A nanobody against a bacterial PLAT domain-containing protein

The target was a bacterial PLAT domain-containing protein, possibly a single domain of it, and the binder was a nanobody of 116 residues.

Target sequence: MSKPNLLTKGVAQAGHMEWSDVSFTIGAEAANVINVAIQLKNGVGGNRSERTAVFAYLSDDANGDSIAGTAPDGNVAIGTDGVLIPVVADKAFYLISESDGDIDLDIGLTTGADTWYLVVVLPNGDLKVSGAITFAA

Starting nanobody: EVQLVESGGGLVQPGRSLTLSCAASGFTEPIPFMGWYRQAPGKQRELVAAIPYGRTLYADSVKGRFTISRDNAKNSIYLQMNSLRPEDTALYYCAAIASITLERYWGQGTQVTVSS

Here is the predicted structure of the unmutated complex.
């Protein structure tokens, strides 16, 4: 065959189809920090198996329509997995996952109570929005 | 050599429009992030607009007045600035983040001055 068909080019076909979802796990608040784990998924519901770049930002809005007006004062940092490159300090980031699609963020708020939503922008342009990340006073 | 070259700045009256352009050259890897920042005298550099993966993001102060766009074939971004105000006066910088090295690059900036 002079051209590979789609079935024999599973990598290219899988890459085309891999942008289906993100799974968020929002931890309990401990010591003014909430960990938010981000699992990047492939197109068939499994975990991605390669280091993957996504854009992310905090929003005040459950639909993720805008970047948060106020940043968490305890900052946003990588917890254990991934790389974070700030775009807007503590509000917007370029994130790189581990090779198994994992990223986790430690979000800190030391004063007051507030709520944010984490928005991930996938390379295909889809938005995925977390549940509420709520800090108690 | 990696370069980001801004153009299109100038002196304009309030209420007028300008279009900024930024051309990226010399990159040997994909550029997943490109955006516009500005720095007014006495202030820190702030994001104005970015277009990660085709999704537009704007600072609240420019939303509805500014439009970012990107031509991926040319690795260029544009900023259409309408209804300009004196507070938009700043040095406007193009920024890019390369996908493999994770390095951030800045242009030299193009001055926008809005005054009557």
């Amino acid at each position: 065959m002079s051209k590979p068909n789609l079935l024999t080019k599973g990598v290219a076909q899988a890459g085309h189809m891999e942008w289906s979802d993100v799974s968020f796990t929002i931890g309990a608040e401990a010591a003014n920090v909430i960990n938010v784990a981000i699992q990047l998924k492939n197109g068939v519901g499994g975990n991605r198996s390669e280091r993957t770049a996504v854009f992310a930002y905090l929003s005040d809005d459950a639909n993720g329509d805008s970047i948060a007006g106020t940043a968490p004062d305890g900052n946003v940092a990588i917890g254990t997995d991934g790389v974070l490159i700030p775009v807007v300090a503590d509000k917007a980031f370029y994130l790189i996952s581990e090779s198994d699609g994992d990223i986790d963020l430690d979000i800190g708020l030391t004063t007051g109570a507030d709520t944010w939503y984490l928005v991930v922008v996938l390379p295909n342009g889809d938005l995925k929005v977390s549940g509420a990340i709520t800090f108690a006073a | 050599e990696v370069q980001l070259v801004e153009s299109g700045g100038g002196l304009v009256q309030p209420g007028r429009s300008l279009t900024l352009s930024c051309a990226a050259s010399g990159f040997t890897e994909p550029i997943p992030f490109m955006g516009w920042y500005r720095q007014a005298p006495g202030k820190q550099r702030e994001l104005v607009a970015a277009i990660p993966y085709g999704r537009t993001l704007y600072a609240d102060s420019v939303k509805g007045r500014f439009t970012i766009s990107r031509d991926n074939a040319k690795n260029s971004i544009y900023l259409q600035m309408n209804s300009l105000r004196p507070e938009d006066t700043a040095l406007y910088y193009c920024a890019a983040i390369a996908s493999i090295t994770l390095e951030r690059y800045w242009g030299q900036g193009t001055q926008v001055t809005v005054s009557s």

The site lay mostly on the target's β-strands and was largely hydrophobic. It combined the aromatic rings of Phe55, Tyr57 and Tyr94 with aliphatic side chains such as Ile85, Val87, Val121 and Leu127, while loops supplied Ile67 and Pro123. The starting nanobody met this surface with all three complementarity-determining regions (CDRs) and part of its framework. Residues are numbered sequentially along each chain, without an antibody numbering scheme.

In each round, one substitution was made in the running best, initially the starting nanobody, and the two were compared. All the structures and binding outcomes described here were predicted by computation, and none was measured.

1. Leu57Val, in CDR2, was predicted to weaken binding. The leucine had rested against the target's Phe55, Tyr57 and Ile67. Valine is also hydrophobic, but it is one carbon shorter and branches next to the backbone, so it probably could not span the same patch. The variant could not be placed reliably on the target, which left its contacts unknown.

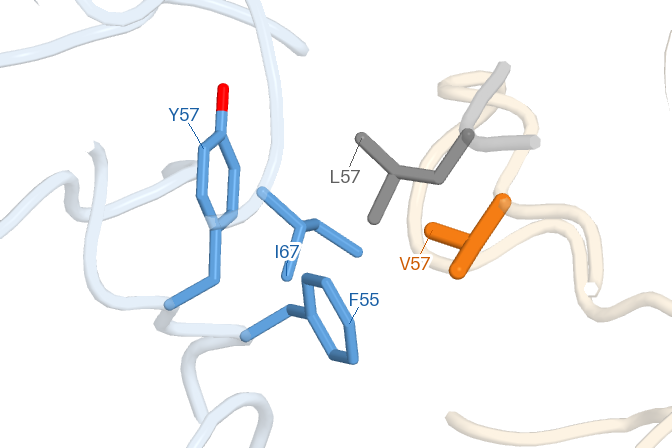
Leu57Val is shown near target Phe55, Tyr57 and Ile67, with the old side chain in gray, the new one in orange and target residues in blue. The close-ups each come from a single predicted structure, whose polar contacts are dashed; the text counts only contacts that most of the models share.

2. Arg55Leu, also in CDR2, was computed to be strongly unfavorable. The arginine had lain along the target's Val121, Gly125 and Leu127 and hydrogen-bonded to the backbone of Gly125. No dependable complex emerged with leucine. Its side chain offers nonpolar surface but cannot form a hydrogen bond, which suggested that this position needed a polar group as well as packing.

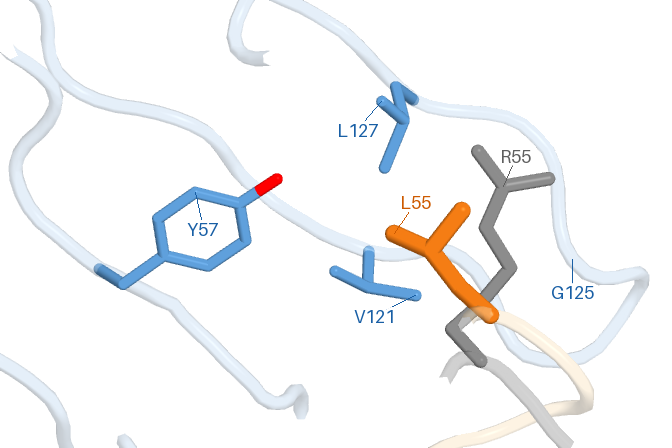
Arg55Leu is shown with target Tyr57, Val121, Gly125 and Leu127.

3. With Leu57Tyr, binding was predicted to weaken greatly. A ring might seem a natural partner for the target's Phe55 and Tyr57, but tyrosine is longer and more rigid than leucine and may not have fitted between them and target Ile67. The variant's position on the target was uncertain, so crowding remained an inference.

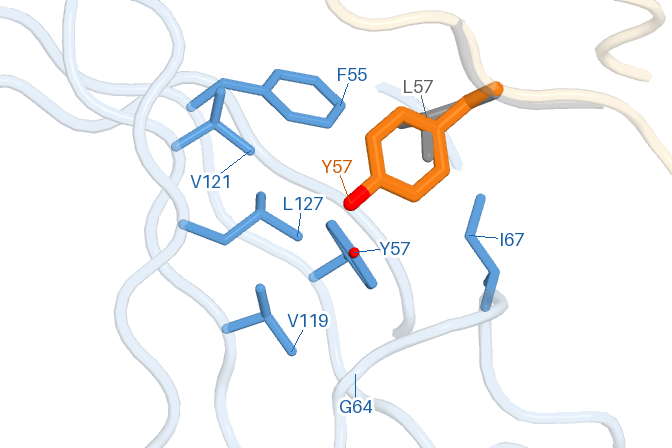
The Leu57Tyr variant is laid onto the earlier design's pose, among target residues including Phe55, Tyr57, Ile67 and Val121.

4. Pro52Trp, in CDR2, was computed to be highly unfavorable. The compact proline ring had sat against the target's Phe55 while restricting the backbone of its own loop. Tryptophan removes that restraint and adds a large double ring, and either change could have disturbed the fit. The modelling gave no trustworthy arrangement of the two proteins.

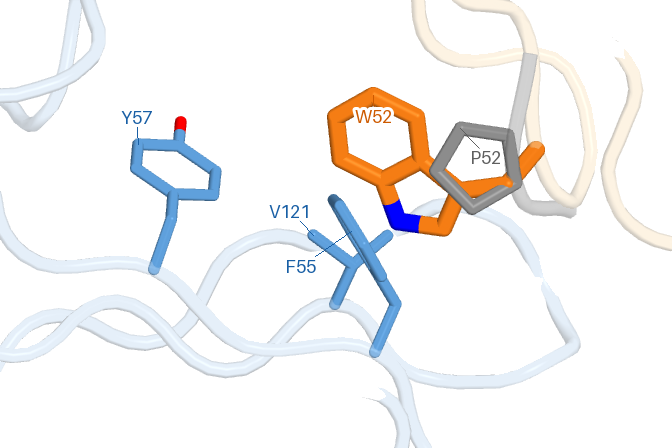
Pro52Trp is shown with target Phe55, Tyr57 and Val121.

5. Pro52Glu was predicted to weaken binding severely, and again no clear binding mode was found. Glutamate is much smaller than tryptophan, but it would bring a charge to the place where proline had covered the target's Phe55. An aromatic face offers a carboxylate little in return for shedding its water, a cost that probably added to the loss of the proline.

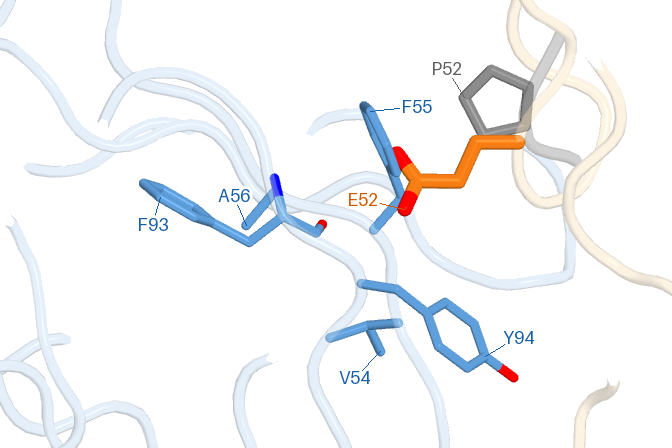
The Pro52Glu variant is laid onto the earlier design's pose, near target residues including Val54, Phe55 and Tyr94.

6. Ile97Leu, in CDR3, was computed to be essentially neutral. Leucine touched the target's Ile85 and Tyr94, just as isoleucine had. The two isomers differ in where they branch, and this patch apparently accepted either shape. With no clear gain, the running best kept its isoleucine.

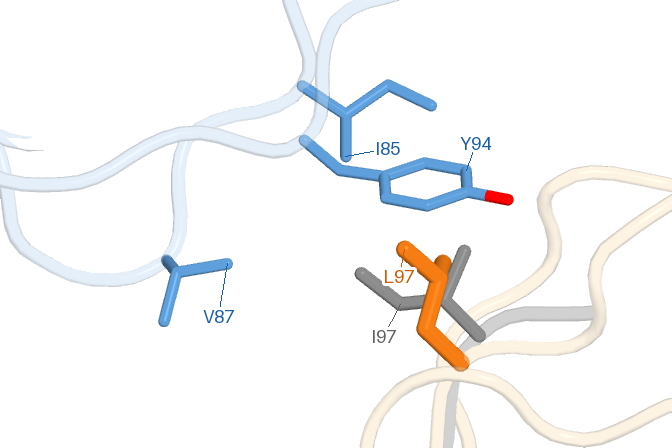
Ile97Leu is shown with target Ile85, Val87 and Tyr94.

7. Leu57Asp was computed to be very unfavorable. Aspartate resembles leucine in outline, but its charged tip is a poor partner for the target's Phe55, Tyr57 and Ile67. No reliable structure was available to confirm this. Together with the valine and tyrosine variants, however, the result suggested that leucine's size, shape and nonpolar character all mattered.

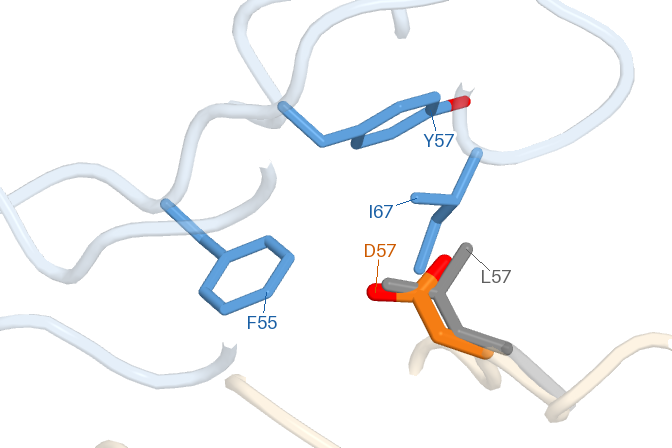
The Leu57Asp variant is laid onto the earlier design's pose, beside target Phe55, Tyr57 and Ile67.

8. Tyr53Val, in CDR2, was predicted to weaken binding sharply. The tyrosine had made broad contact with the target's Val54, Val121, Leu122 and Pro123, along with a hydrogen bond to the backbone of target Ala53. Valine has neither the reach of the ring nor its hydroxyl, and presumably left much of that surface uncovered. The variant had no well-defined placement.

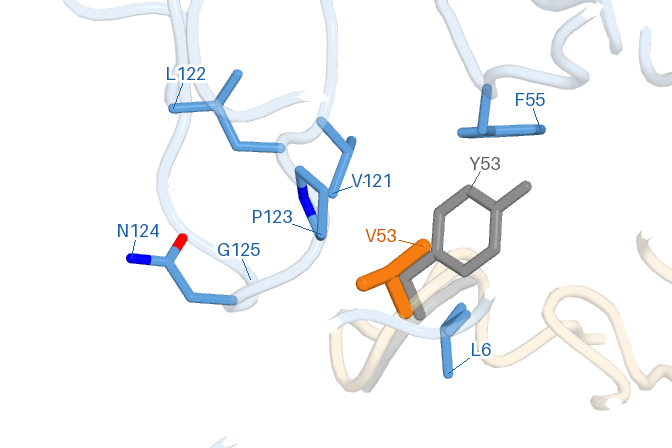
Tyr53Val is shown with target residues including Phe55, Val121, Leu122 and Pro123.

9. Tyr53Ala was computed to be unfavorable, though less so than valine. This complex was also uncertain, but a methyl group could hardly replace the ring's contacts with target Val54 and the stretch from Val121 to Pro123. Lost contact alone did not explain why the smaller residue fared better. Valine's branching near the backbone may have imposed an additional cost on the loop.

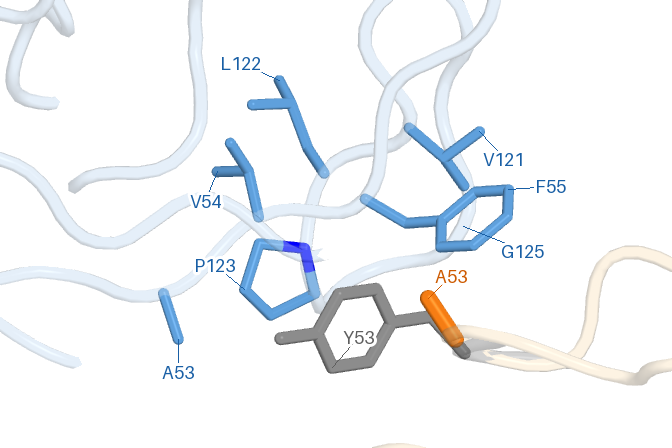
The Tyr53Ala variant is laid onto the earlier design's pose, near target residues including Ala53, Val54, Val121 and Pro123.

10. Pro52Phe was predicted to weaken binding, although less severely than tryptophan or glutamate. Phenylalanine could in principle stack on the target's Phe55, but no convincing complex was obtained. All three replacements were larger than proline and lacked its backbone constraint, so either property could have accounted for the preference. The starting nanobody remained the running best.

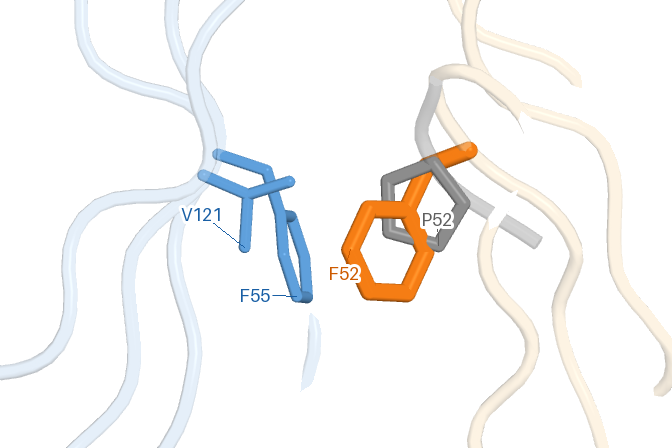
Pro52Phe is shown with target Phe55 and Val121.

11. Arg55His was computed to be favorable, and the variant became the running best. Histidine kept the contacts with the target's Val121 and Leu127 and gave up those with Gly125, including the backbone hydrogen bond. In exchange, it lay against target Tyr57 and hydrogen-bonded to it. The imidazole ring thus provided both packing and a polar bond, a combination that leucine could not offer. It may also have paid less than the flexible arginine for being held still.

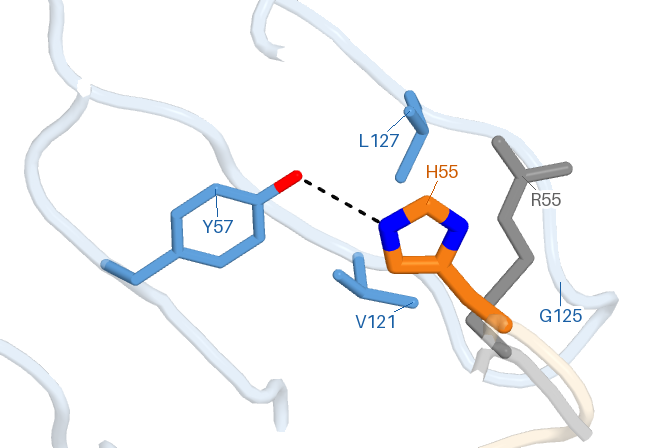
Arg55His is shown with target Tyr57, Val121, Gly125 and Leu127.

12. Phe33Leu, in CDR1 of the design now carrying His55, was predicted to weaken binding. Leucine still reached the target's Phe55 and Val87 and even added Tyr94, while the binder's Tyr53 lost its hydrogen bond to the backbone of target Ala53. Touching more residues did not mean fitting better: a flat ring probably covered this partly aromatic surface more closely than a branched chain. Phenylalanine was retained.

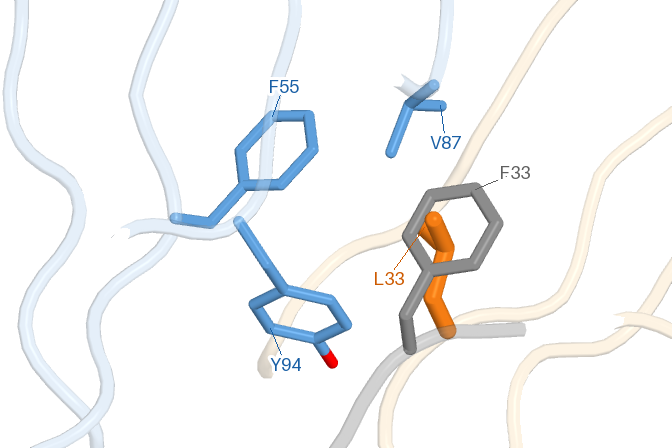
Phe33Leu is shown with target Phe55, Val87 and Tyr94.

13. Tyr53Phe left predicted binding about the same, and tyrosine stayed in the running best. Removing the hydroxyl eliminated the hydrogen bond to the backbone of target Ala53, but the ring kept its contacts with target Val54, Phe55, Val121, Leu122 and Pro123. Set beside the valine and alanine results, this pointed to the ring as the important part of the residue. It also made the loss of that same bond a less likely explanation for round 12.

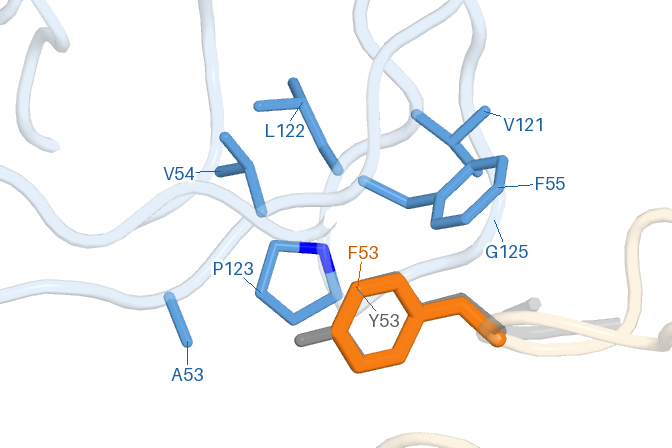
Tyr53Phe is shown with target residues including Ala53, Val54, Phe55, Val121 and Pro123.

14. Pro32Asn, in CDR1, was predicted to strengthen binding and joined His55 in the running best. Proline had leaned on the target's Tyr94, whereas asparagine only grazed it, so direct contact did not explain the gain. Elsewhere, the binder's Phe33 and Tyr53 both reached target Tyr94, and its Ile97 reached target Val87. Binder Tyr53 lost its hydrogen bond to target Ala53, and binder Leu57 lost contact with target Phe55. Releasing the proline's constraint may have let the surrounding side chains settle into a better arrangement.

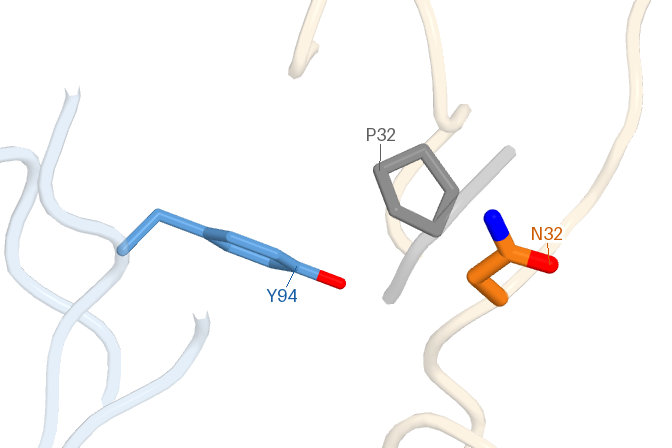
Pro32Asn is shown with target Tyr94.

15. Phe33Tyr was computed to be favorable and was carried forward with Asn32 and His55. The ring still met the target's Phe55, Val87 and Tyr94, and no hydrogen bond to the target appeared for the new hydroxyl. In the binder's framework, Leu47 gained contact with target Ile67, while Tyr37 lost its hydrogen bond to the backbone of target Val87. These changes hinted at a small shift in how the nanobody sat, but did not clearly account for the improvement.

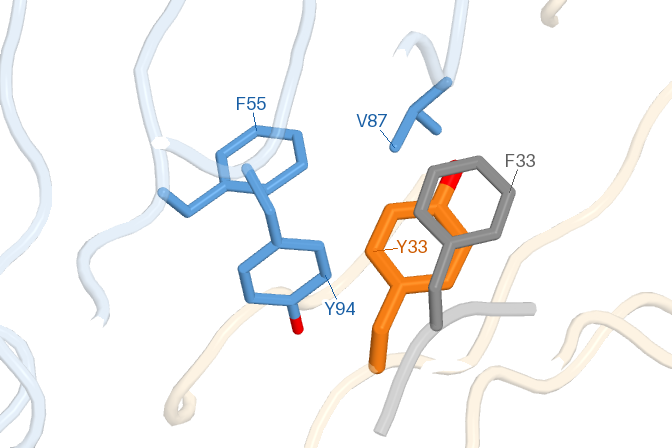
Phe33Tyr is shown with target Phe55, Val87 and Tyr94.

16. With Arg104Val, in CDR3, binding was predicted to weaken greatly, and the running best was unchanged. The arginine, which had bonded to the backbone of target Pro86 in the starting complex, now lay against target Val87 and hydrogen-bonded to its backbone. Valine made no consistent contact with the target. It was probably too short to reach the strand, and its side chain had no donor to offer.

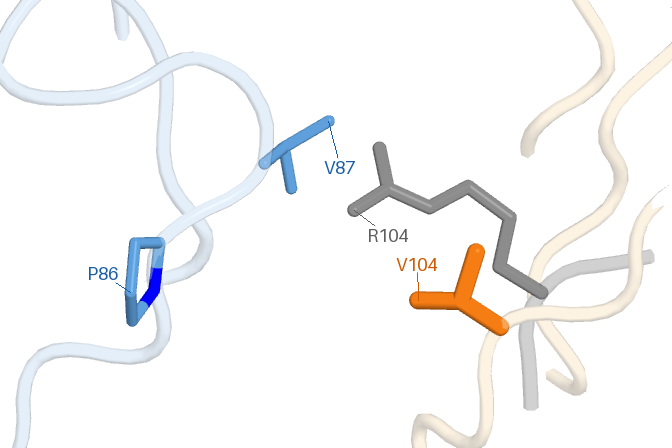
Arg104Val is shown with target Pro86 and Val87.

The best design overall was the one from round 15, which carried Pro32Asn, Phe33Tyr and Arg55His and was predicted to bind far better than the starting nanobody.

Final nanobody: EVQLVESGGGLVQPGRSLTLSCAASGFTEPINYMGWYRQAPGKQRELVAAIPYGHTLYADSVKGRFTISRDNAKNSIYLQMNSLRPEDTALYYCAAIASITLERYWGQGTQVTVSS

Its interface was modelled with confidence and included polar contacts along one target loop. The binder's Tyr58 formed a backbone-to-backbone hydrogen bond with target Ile67, its Lys63 bonded to the backbone of target Asp65, and its Asp60 bonded to target Ser66, despite lying near the like charge of the target's own Asp60. None of these binder positions was varied, so their contributions remained untested.

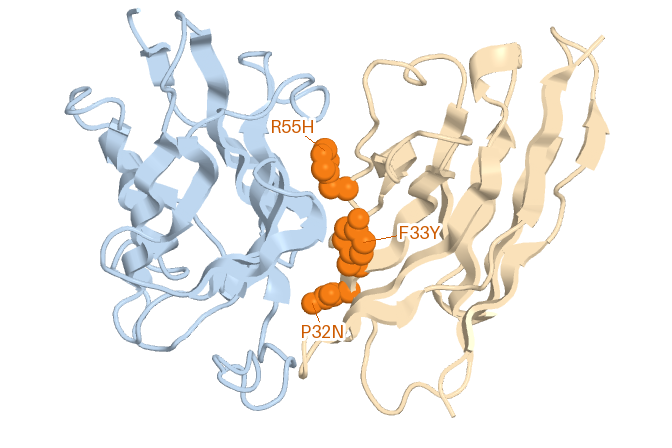
The whole final complex is shown with the target in pale blue, the binder in pale orange and the side chains that differ from the start as orange spheres.

For this target, the predictions favored a binder that covered the hydrophobic strands with closely fitting side chains. Binder position 53 called for an aromatic ring against target Val54, Phe55 and Val121 to Pro123, with the hydroxyl optional. Position 33 also preferred a ring, with tyrosine the best tried, over target Phe55, Val87 and Tyr94. Proline suited position 52 and leucine position 57, while position 97 accepted isoleucine or leucine. At position 32, asparagine was preferred to proline despite making little contact.

The predictions also favored side chains that combined packing with a hydrogen bond: histidine at binder position 55 for target Tyr57, and arginine at 104 for the backbone of target Val87. They argued against aliphatic replacements at those two positions, against removing the ring at 33 or 53, against shortening the side chain at 57, and against added bulk or negative charge at 52 or 57.